# Changing a minibinder against Holliday junction resolvase

The binder covered a patch of Holliday junction resolvase made up mostly of loop residues, with helical residues at its margins. The patch offered exposed backbone, aromatic and aliphatic side chains, and several charged groups. All structures and binding effects described here were computed, and none was measured.

Target sequence: MNKQKGTTFERECANFLTDNTSFWVERRALAGTLDKGDLIGVPNTVLECKNHKQLNIAGWVDEAEAEARNAGAHWFAALVKRRNKNVREAYAVMPLWLYAELLEELHG

Starting binder, 70 residues: GIKIEVNVVNPLTVEEAEKILEKLLELVKKYPDAKVLIQIMVKGYLFSAGYKKEVEEGIEELLEEVRKLQ

In the starting model, the binder's third strand made backbone hydrogen bonds to target W24, G41 and A71. Its second strand lay over target W24, E26, K36 and I40, and the loop after the third strand reached target T18, T21, S22 and F23. Each mutant was made from, and compared with, the working design, meaning the best design up to that point. All changes were in the binder.

## 1. Y45L

Y45L was predicted to be advantageous. On the third strand, the tyrosine had rested against target G72, whereas leucine only grazed target A71 and G72. Binder L46 also lost its side-chain contact with target A71. These thinner contacts did not explain the gain. The mutant became the working design.

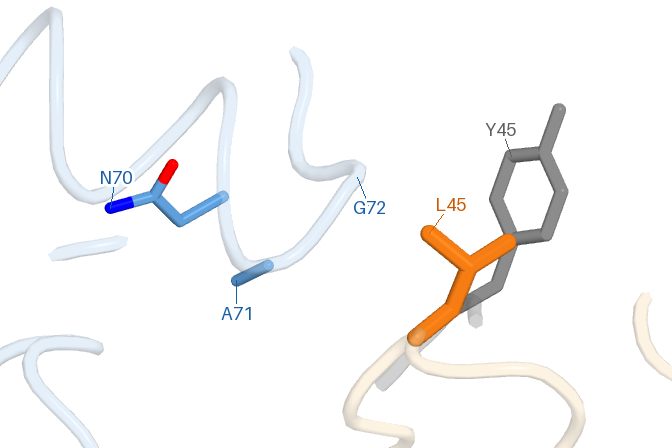
Y45L beside target N70, A71 and G72, with the old side chain in gray, the new one in orange and target residues in blue. In every panel, a dashed line is a polar contact in that particular model; the text follows the consensus of the predictions, so the two can differ.

## 2. V36L and L37F

Together, V36L and L37F were predicted to weaken binding. Both positions lay on the second strand, where V36 had only brushed target W24 and L37 had nestled against target W24, E26 and I40. The mutant could not be placed reliably on the target. Larger side chains may have crowded the interface or the binder's own fold, but neither change could be blamed individually. Both were dropped.

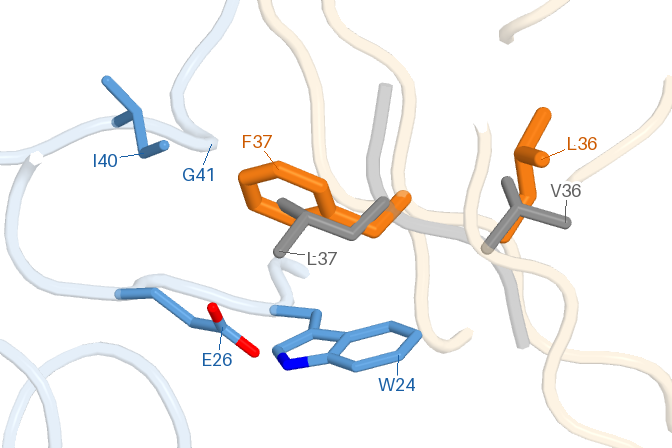
V36L and L37F with target W24, E26, I40 and G41.

## 3. L37V

L37V was predicted to be severely damaging. The leucine's contacts with target W24, E26 and I40 gave way to a model with no dependable binding position. Valine is also hydrophobic, but it is shorter and branches next to the backbone, so it probably could not fill the same space. Leucine stayed.

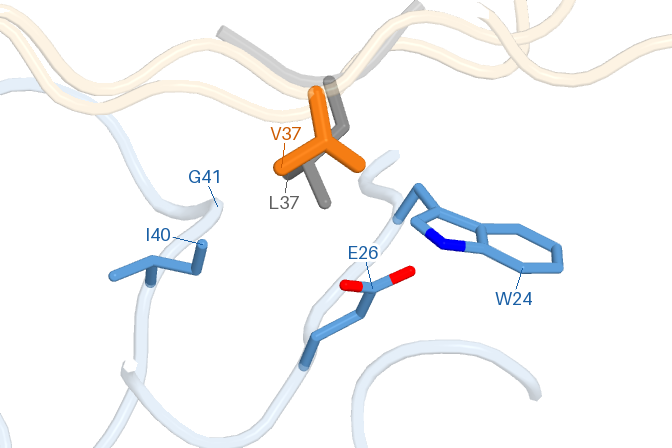
L37V with target W24, E26, I40 and G41.

## 4. G50Q

G50Q was predicted to weaken binding greatly. The glycine, on the third strand, had made backbone hydrogen bonds with target W24 and G41, and the mutant had no trustworthy docked structure. Such a close approach between backbones may have left no room for a side chain. The change was discarded.

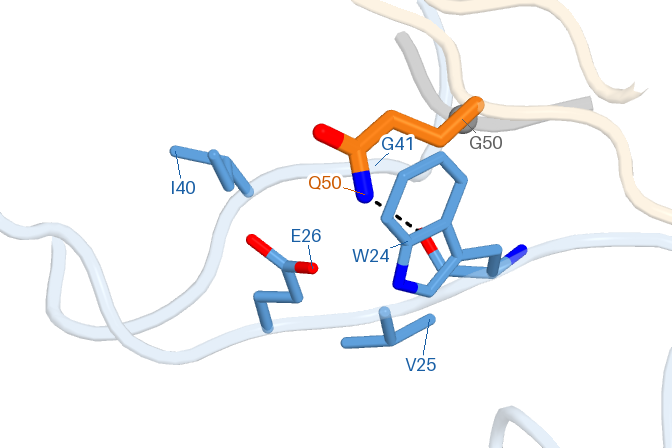
G50Q with target W24, V25, E26, I40 and G41.

## 5. L45Y and L46E

The combination of L45Y and L46E was predicted to strengthen binding. The restored tyrosine again lay against target G72. Next to it on the third strand, glutamate kept the leucine's contact with target K36 and its backbone hydrogen bond to target A71, while adding a salt bridge to target R28 and side-chain contact with A71. Binder Q39 moved its hydrogen bond from target R28 to the backbone of target L30, and binder K52 gained contact with target W24.

This mutant became the working design. It differed from the start only by L46E and outperformed a design that had already beaten the start, so the glutamate was a gain in its own right. A negative charge plausibly suited a site flanked by arginine and lysine.

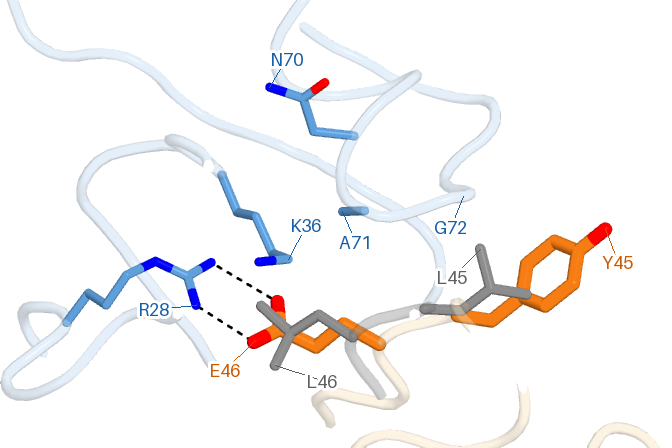
L45Y and L46E with target R28, K36, N70, A71 and G72.

## 6. K52E

K52E was predicted to be highly damaging. From the loop after the third strand, lysine had hydrogen-bonded to the backbone of target T18, T21 and S22 and lain against target T18, S22, F23 and W24. With glutamate, the binder's placement became uncertain. Lysine's amine can donate hydrogen bonds to backbone carbonyls and a carboxylate cannot, which likely accounted for the loss. Lysine was retained.

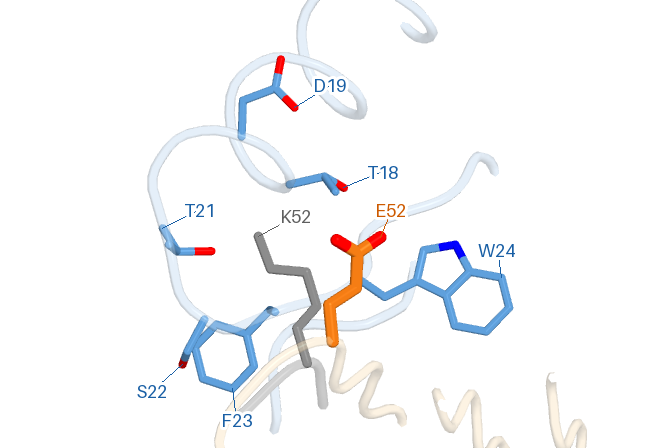
K52E with target T18, D19, T21, S22, F23 and W24.

## 7. E46Q

E46Q was predicted to weaken binding sharply. Glutamine kept the backbone hydrogen bond to target A71 but lost the salt bridge to target R28 and the side-chain contacts with target K36 and A71. Elsewhere, binder Q39, M41 and K52 lost contacts with target L30, K36 and W24, respectively. Because glutamine has nearly the shape of glutamate, the result pointed to the charge as the important feature. E46 stayed.

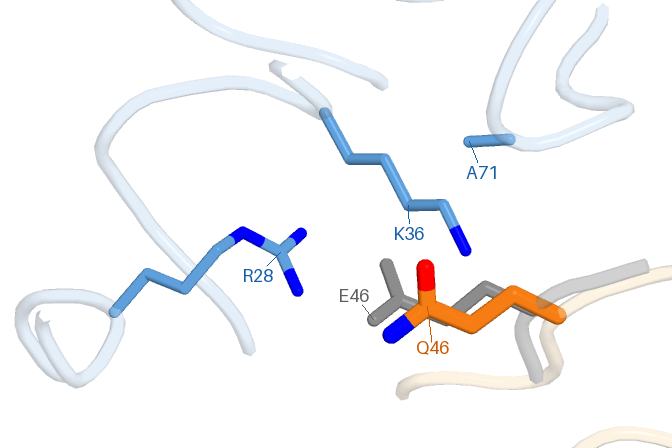
E46Q with target R28, K36 and A71.

## 8. E46Q and S48N

Pairing E46Q with S48N was predicted to be strongly damaging. Q46 held on to target A71 but not to R28 or K36. Farther along the third strand, asparagine traded the serine's hydrogen bond to the backbone of target G41 for contact with target I40. Binder K53 gained a backbone hydrogen bond to target S22, while Q39, M41 and K52 lost the same contacts as before. E46Q alone had already been very costly, so the effect of S48N remained unclear. Neither was kept.

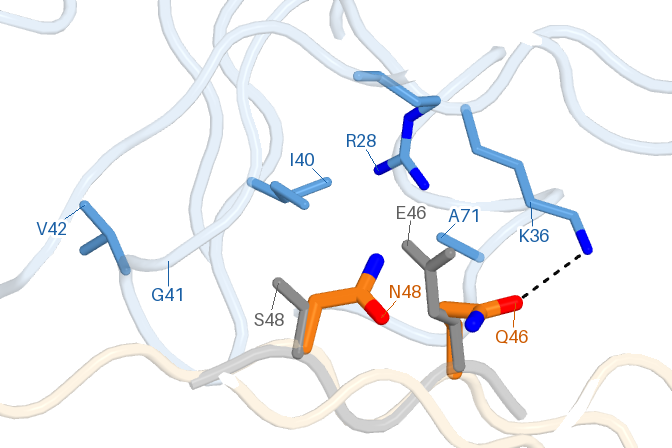
E46Q and S48N with target R28, K36, I40, G41, V42 and A71.

## 9. L37I and E46Q

A large loss of binding was predicted for L37I with E46Q. Isoleucine preserved the leucine's contacts with target W24, E26 and I40, but Q46 again lacked the salt bridge to target R28. Binder S48 picked up contact with target I40, and binder K52 lost its contact with target W24. The missing charge could have been enough to explain the result, leaving open whether isoleucine was acceptable. The working design was unchanged.

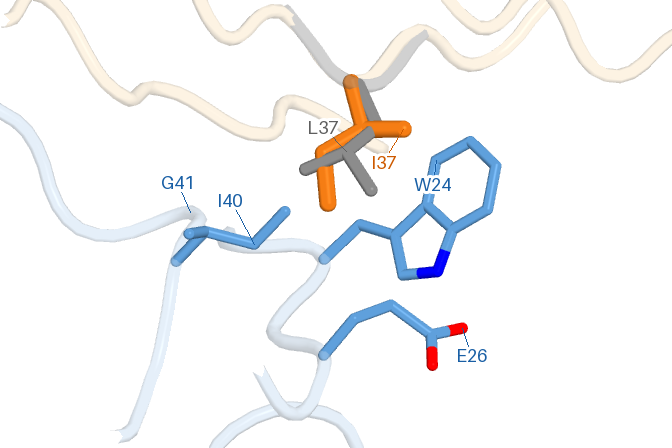
L37I, shown with target W24, E26, I40 and G41.

## 10. S48T

S48T was predicted to strengthen binding. Threonine made the same hydrogen bond to the backbone of target G41 that serine had made, and no new contact accounted for the gain. Its branched side chain favors strand conformations, so it may have steadied the third strand while keeping the hydroxyl. T48 joined the working design.

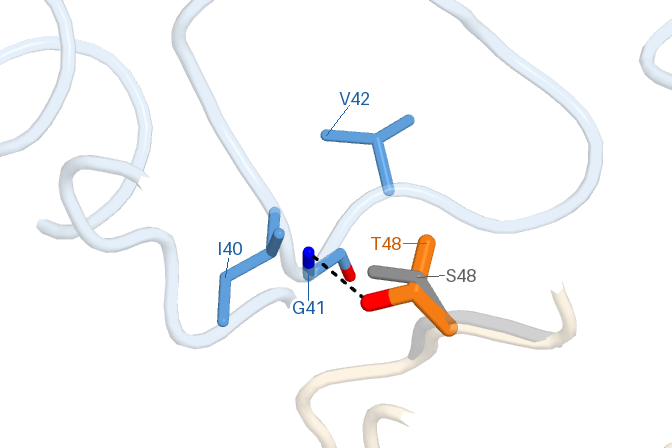
S48T with target I40, G41 and V42.

## 11. P11E

P11E was predicted to be very damaging. Neither residue at this loop position touched the target consistently, so the contacts offered no explanation. Proline restricts the backbone and may have helped shape the loop after the first strand. It was left in place.

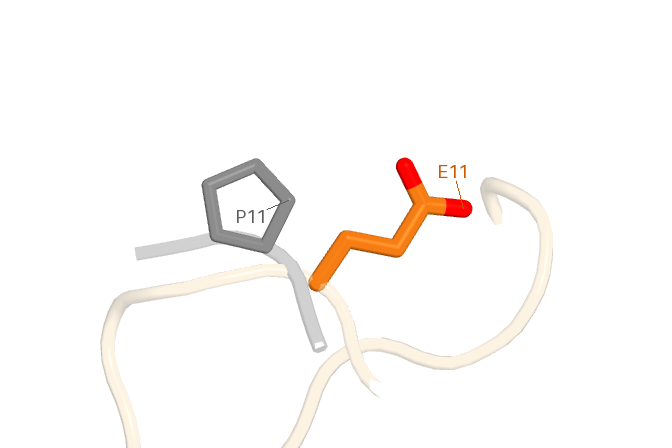
P11E, with no target residue close enough to be drawn.

## 12. L37S and G44S

L37S and G44S together were predicted to weaken binding severely. L37 had sat against target W24, E26 and I40, while G44, in the loop before the third strand, had only skimmed target N70. No reliable complex emerged for the mutant. A small polar serine would poorly replace the leucine's hydrophobic bulk, though losing a flexible loop glycine could also have contributed. Both changes were rejected.

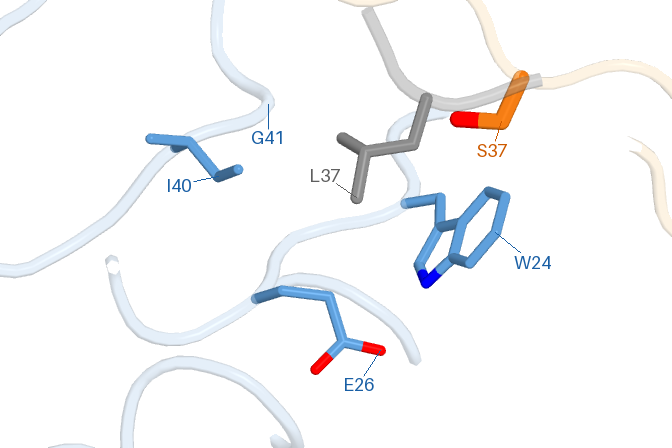
L37S, with the mutant laid onto the earlier design's pose, beside target W24, E26, I40 and G41.

## 13. L37Q and K52R

The mutant carrying L37Q and K52R was predicted to bind far more weakly. Glutamine still touched target W24 and I40 and added a hydrogen bond to the W24 backbone, but lost target E26. Arginine kept the lysine's hydrogen bonds and reached target D19 as well, while losing W24. Binder Y51 and K53 gained contacts with target P43 and S22, respectively, whereas binder V9 and Q39 lost target L30, and binder M41 lost target K36.

The added hydrogen bonds did not make up for what was lost. A polar amide may have been a poor fit at position 37, but the two changes were not separated, and neither was carried forward.

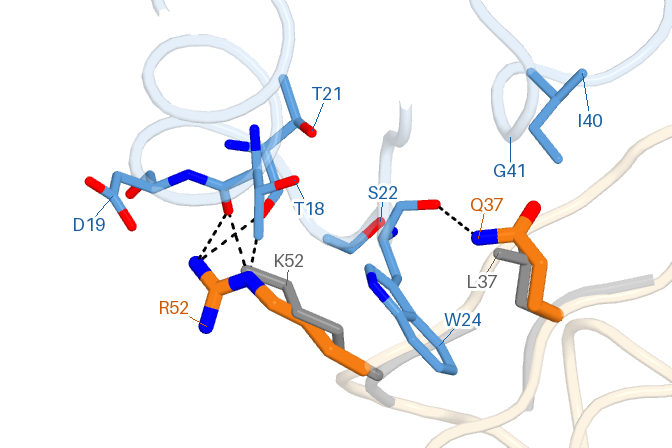
L37Q and K52R with target T18, D19, T21, S22, W24, I40 and G41.

## 14. G50I

G50I was predicted to be heavily damaging. In place of the glycine's backbone bonds to target W24 and G41, there was no credible binding arrangement. A hydrophobic side chain had now failed here as the polar glutamine had, suggesting that the obstacle was bulk. Glycine stayed.

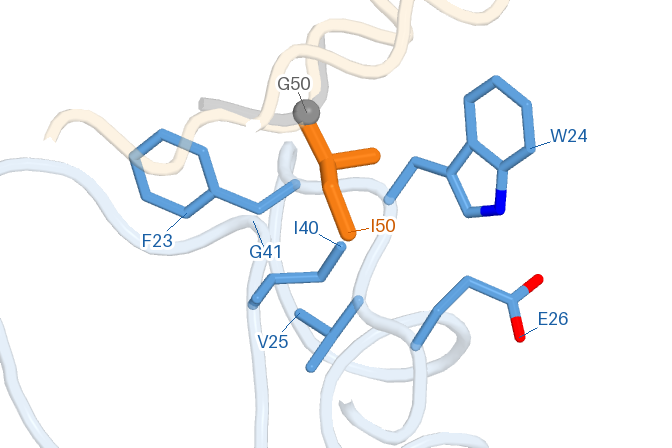
G50I, with the mutant laid onto the earlier design's pose, beside target F23, W24, V25, E26, I40 and G41.

## 15. L37E

L37E was predicted to weaken binding drastically. The binder no longer settled convincingly on the target. Glutamate would have put a negative charge beside target E26 and against the nonpolar surfaces of target W24 and I40. Together with the valine result, this suggested that the site needed both hydrophobicity and a suitable shape. Leucine was kept.

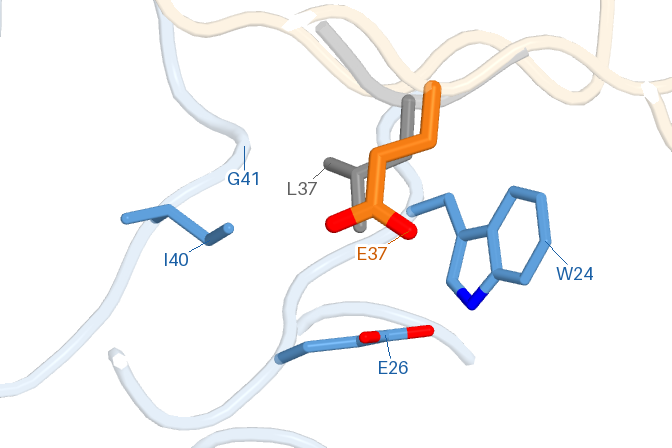
L37E with target W24, E26, I40 and G41.

## 16. Y31H

Y31H was predicted to be advantageous. This position lay in the loop before the second strand, and neither side chain made lasting contact with the target. The interface therefore did not explain the gain, which may have come from within the binder. H31 was added to the working design.

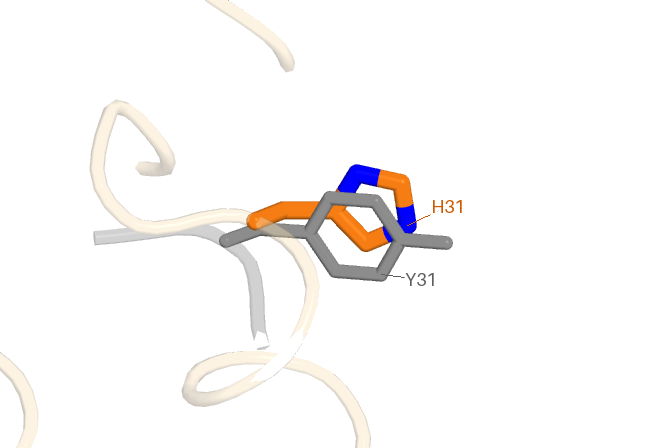
Y31H, with no target residue near enough to appear.

## 17. E46L

Returning to leucine with E46L was predicted to weaken binding greatly. Leucine kept the contacts with target K36 and A71, including the backbone hydrogen bond, but could not form the salt bridge to target R28. Binder Q39 switched back from target L30 to R28, binder V9 lost L30, and binder E5 gained contact with target W24. As with glutamine, a neutral side chain seemed unable to replace the charge. E46 was retained.

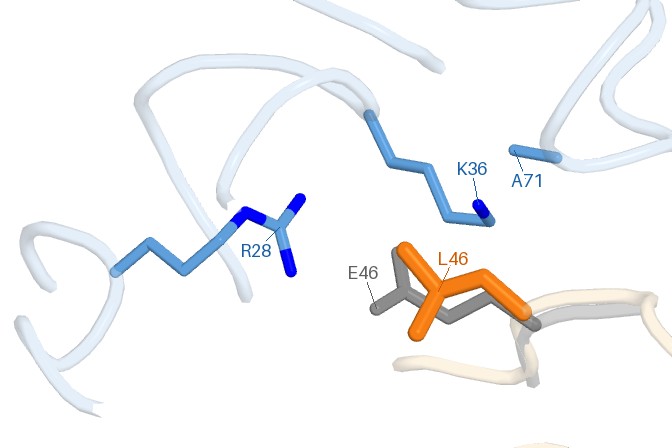
E46L with target R28, K36 and A71.

## 18. E5F

E5F was predicted to be severely damaging. On the first strand, glutamate had been at the fringe of target I40, and phenylalanine made fuller contact with it. However, binder Q39 lost its hydrogen bond to the backbone of target L30. The ring may have disturbed the neighboring strand, although the contacts explained the size of the loss poorly. The change was dropped.

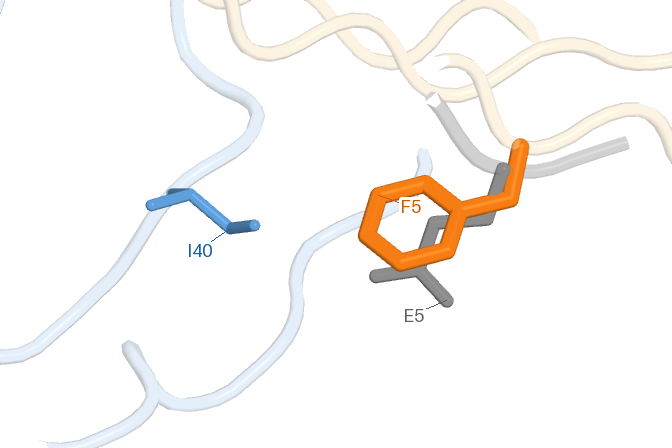
E5F beside target I40.

## 19. K52F

For K52F, binding was predicted to weaken steeply. Lysine had hydrogen-bonded to the backbone of target T18 and T21 and lain along target S22, F23 and W24, but the mutant's position on the target was unresolved. Despite the aromatic neighbors, phenylalanine was no substitute, probably because it shared glutamate's lack of a side-chain hydrogen-bond donor. Lysine stayed.

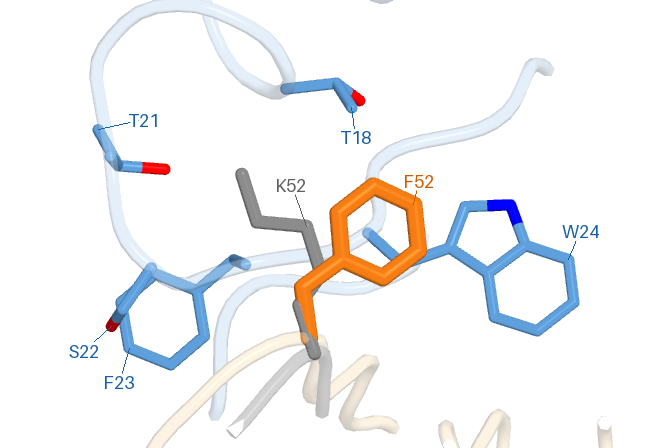
K52F with target T18, T21, S22, F23 and W24.

## The resulting design

The best design overall came from mutant 16 and differed from the start by Y31H, L46E and S48T. It was predicted to bind far better than the starting binder, and its interface was modelled with confidence.

Final sequence: GIKIEVNVVNPLTVEEAEKILEKLLELVKKHPDAKVLIQIMVKGYEFTAGYKKEVEEGIEELLEEVRKLQ

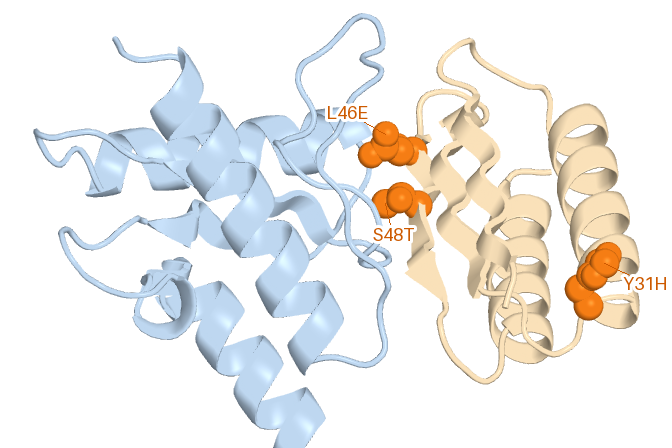
The whole final complex, with the target in pale blue, the binder in pale orange and the side chains that differ from the start as orange spheres.

## What this target wants from a binder

The predictions favored a strand that hydrogen-bonded to the backbone of target W24, G41 and A71. Along it, they favored glutamate at binder position 46 to pair with target R28 beside K36, threonine at 48 to offer a hydroxyl to target G41, and glycine at 50, where the backbones met. On the neighboring strand, leucine at 37 was preferred against target W24, E26 and I40. In the following loop, lysine at 52 supplied a long, positively charged donor for the backbone of target T18 and T21. Binder K3 and K35 on target W24, N7, V9 and Q39 near L30, M41 on K36, Y45 on G72 and A49 on P43 completed the modelled interface.

The predictions argued against a neutral residue at 46, a bulky side chain at 50, valine or glutamate at 37, glutamate or phenylalanine at 52, and phenylalanine at 5. Isoleucine at 37 and arginine at 52 were tried only alongside other changes and remained open questions. Away from the interface, the predictions favored keeping P11 and using histidine at 31, for reasons the contacts did not reveal.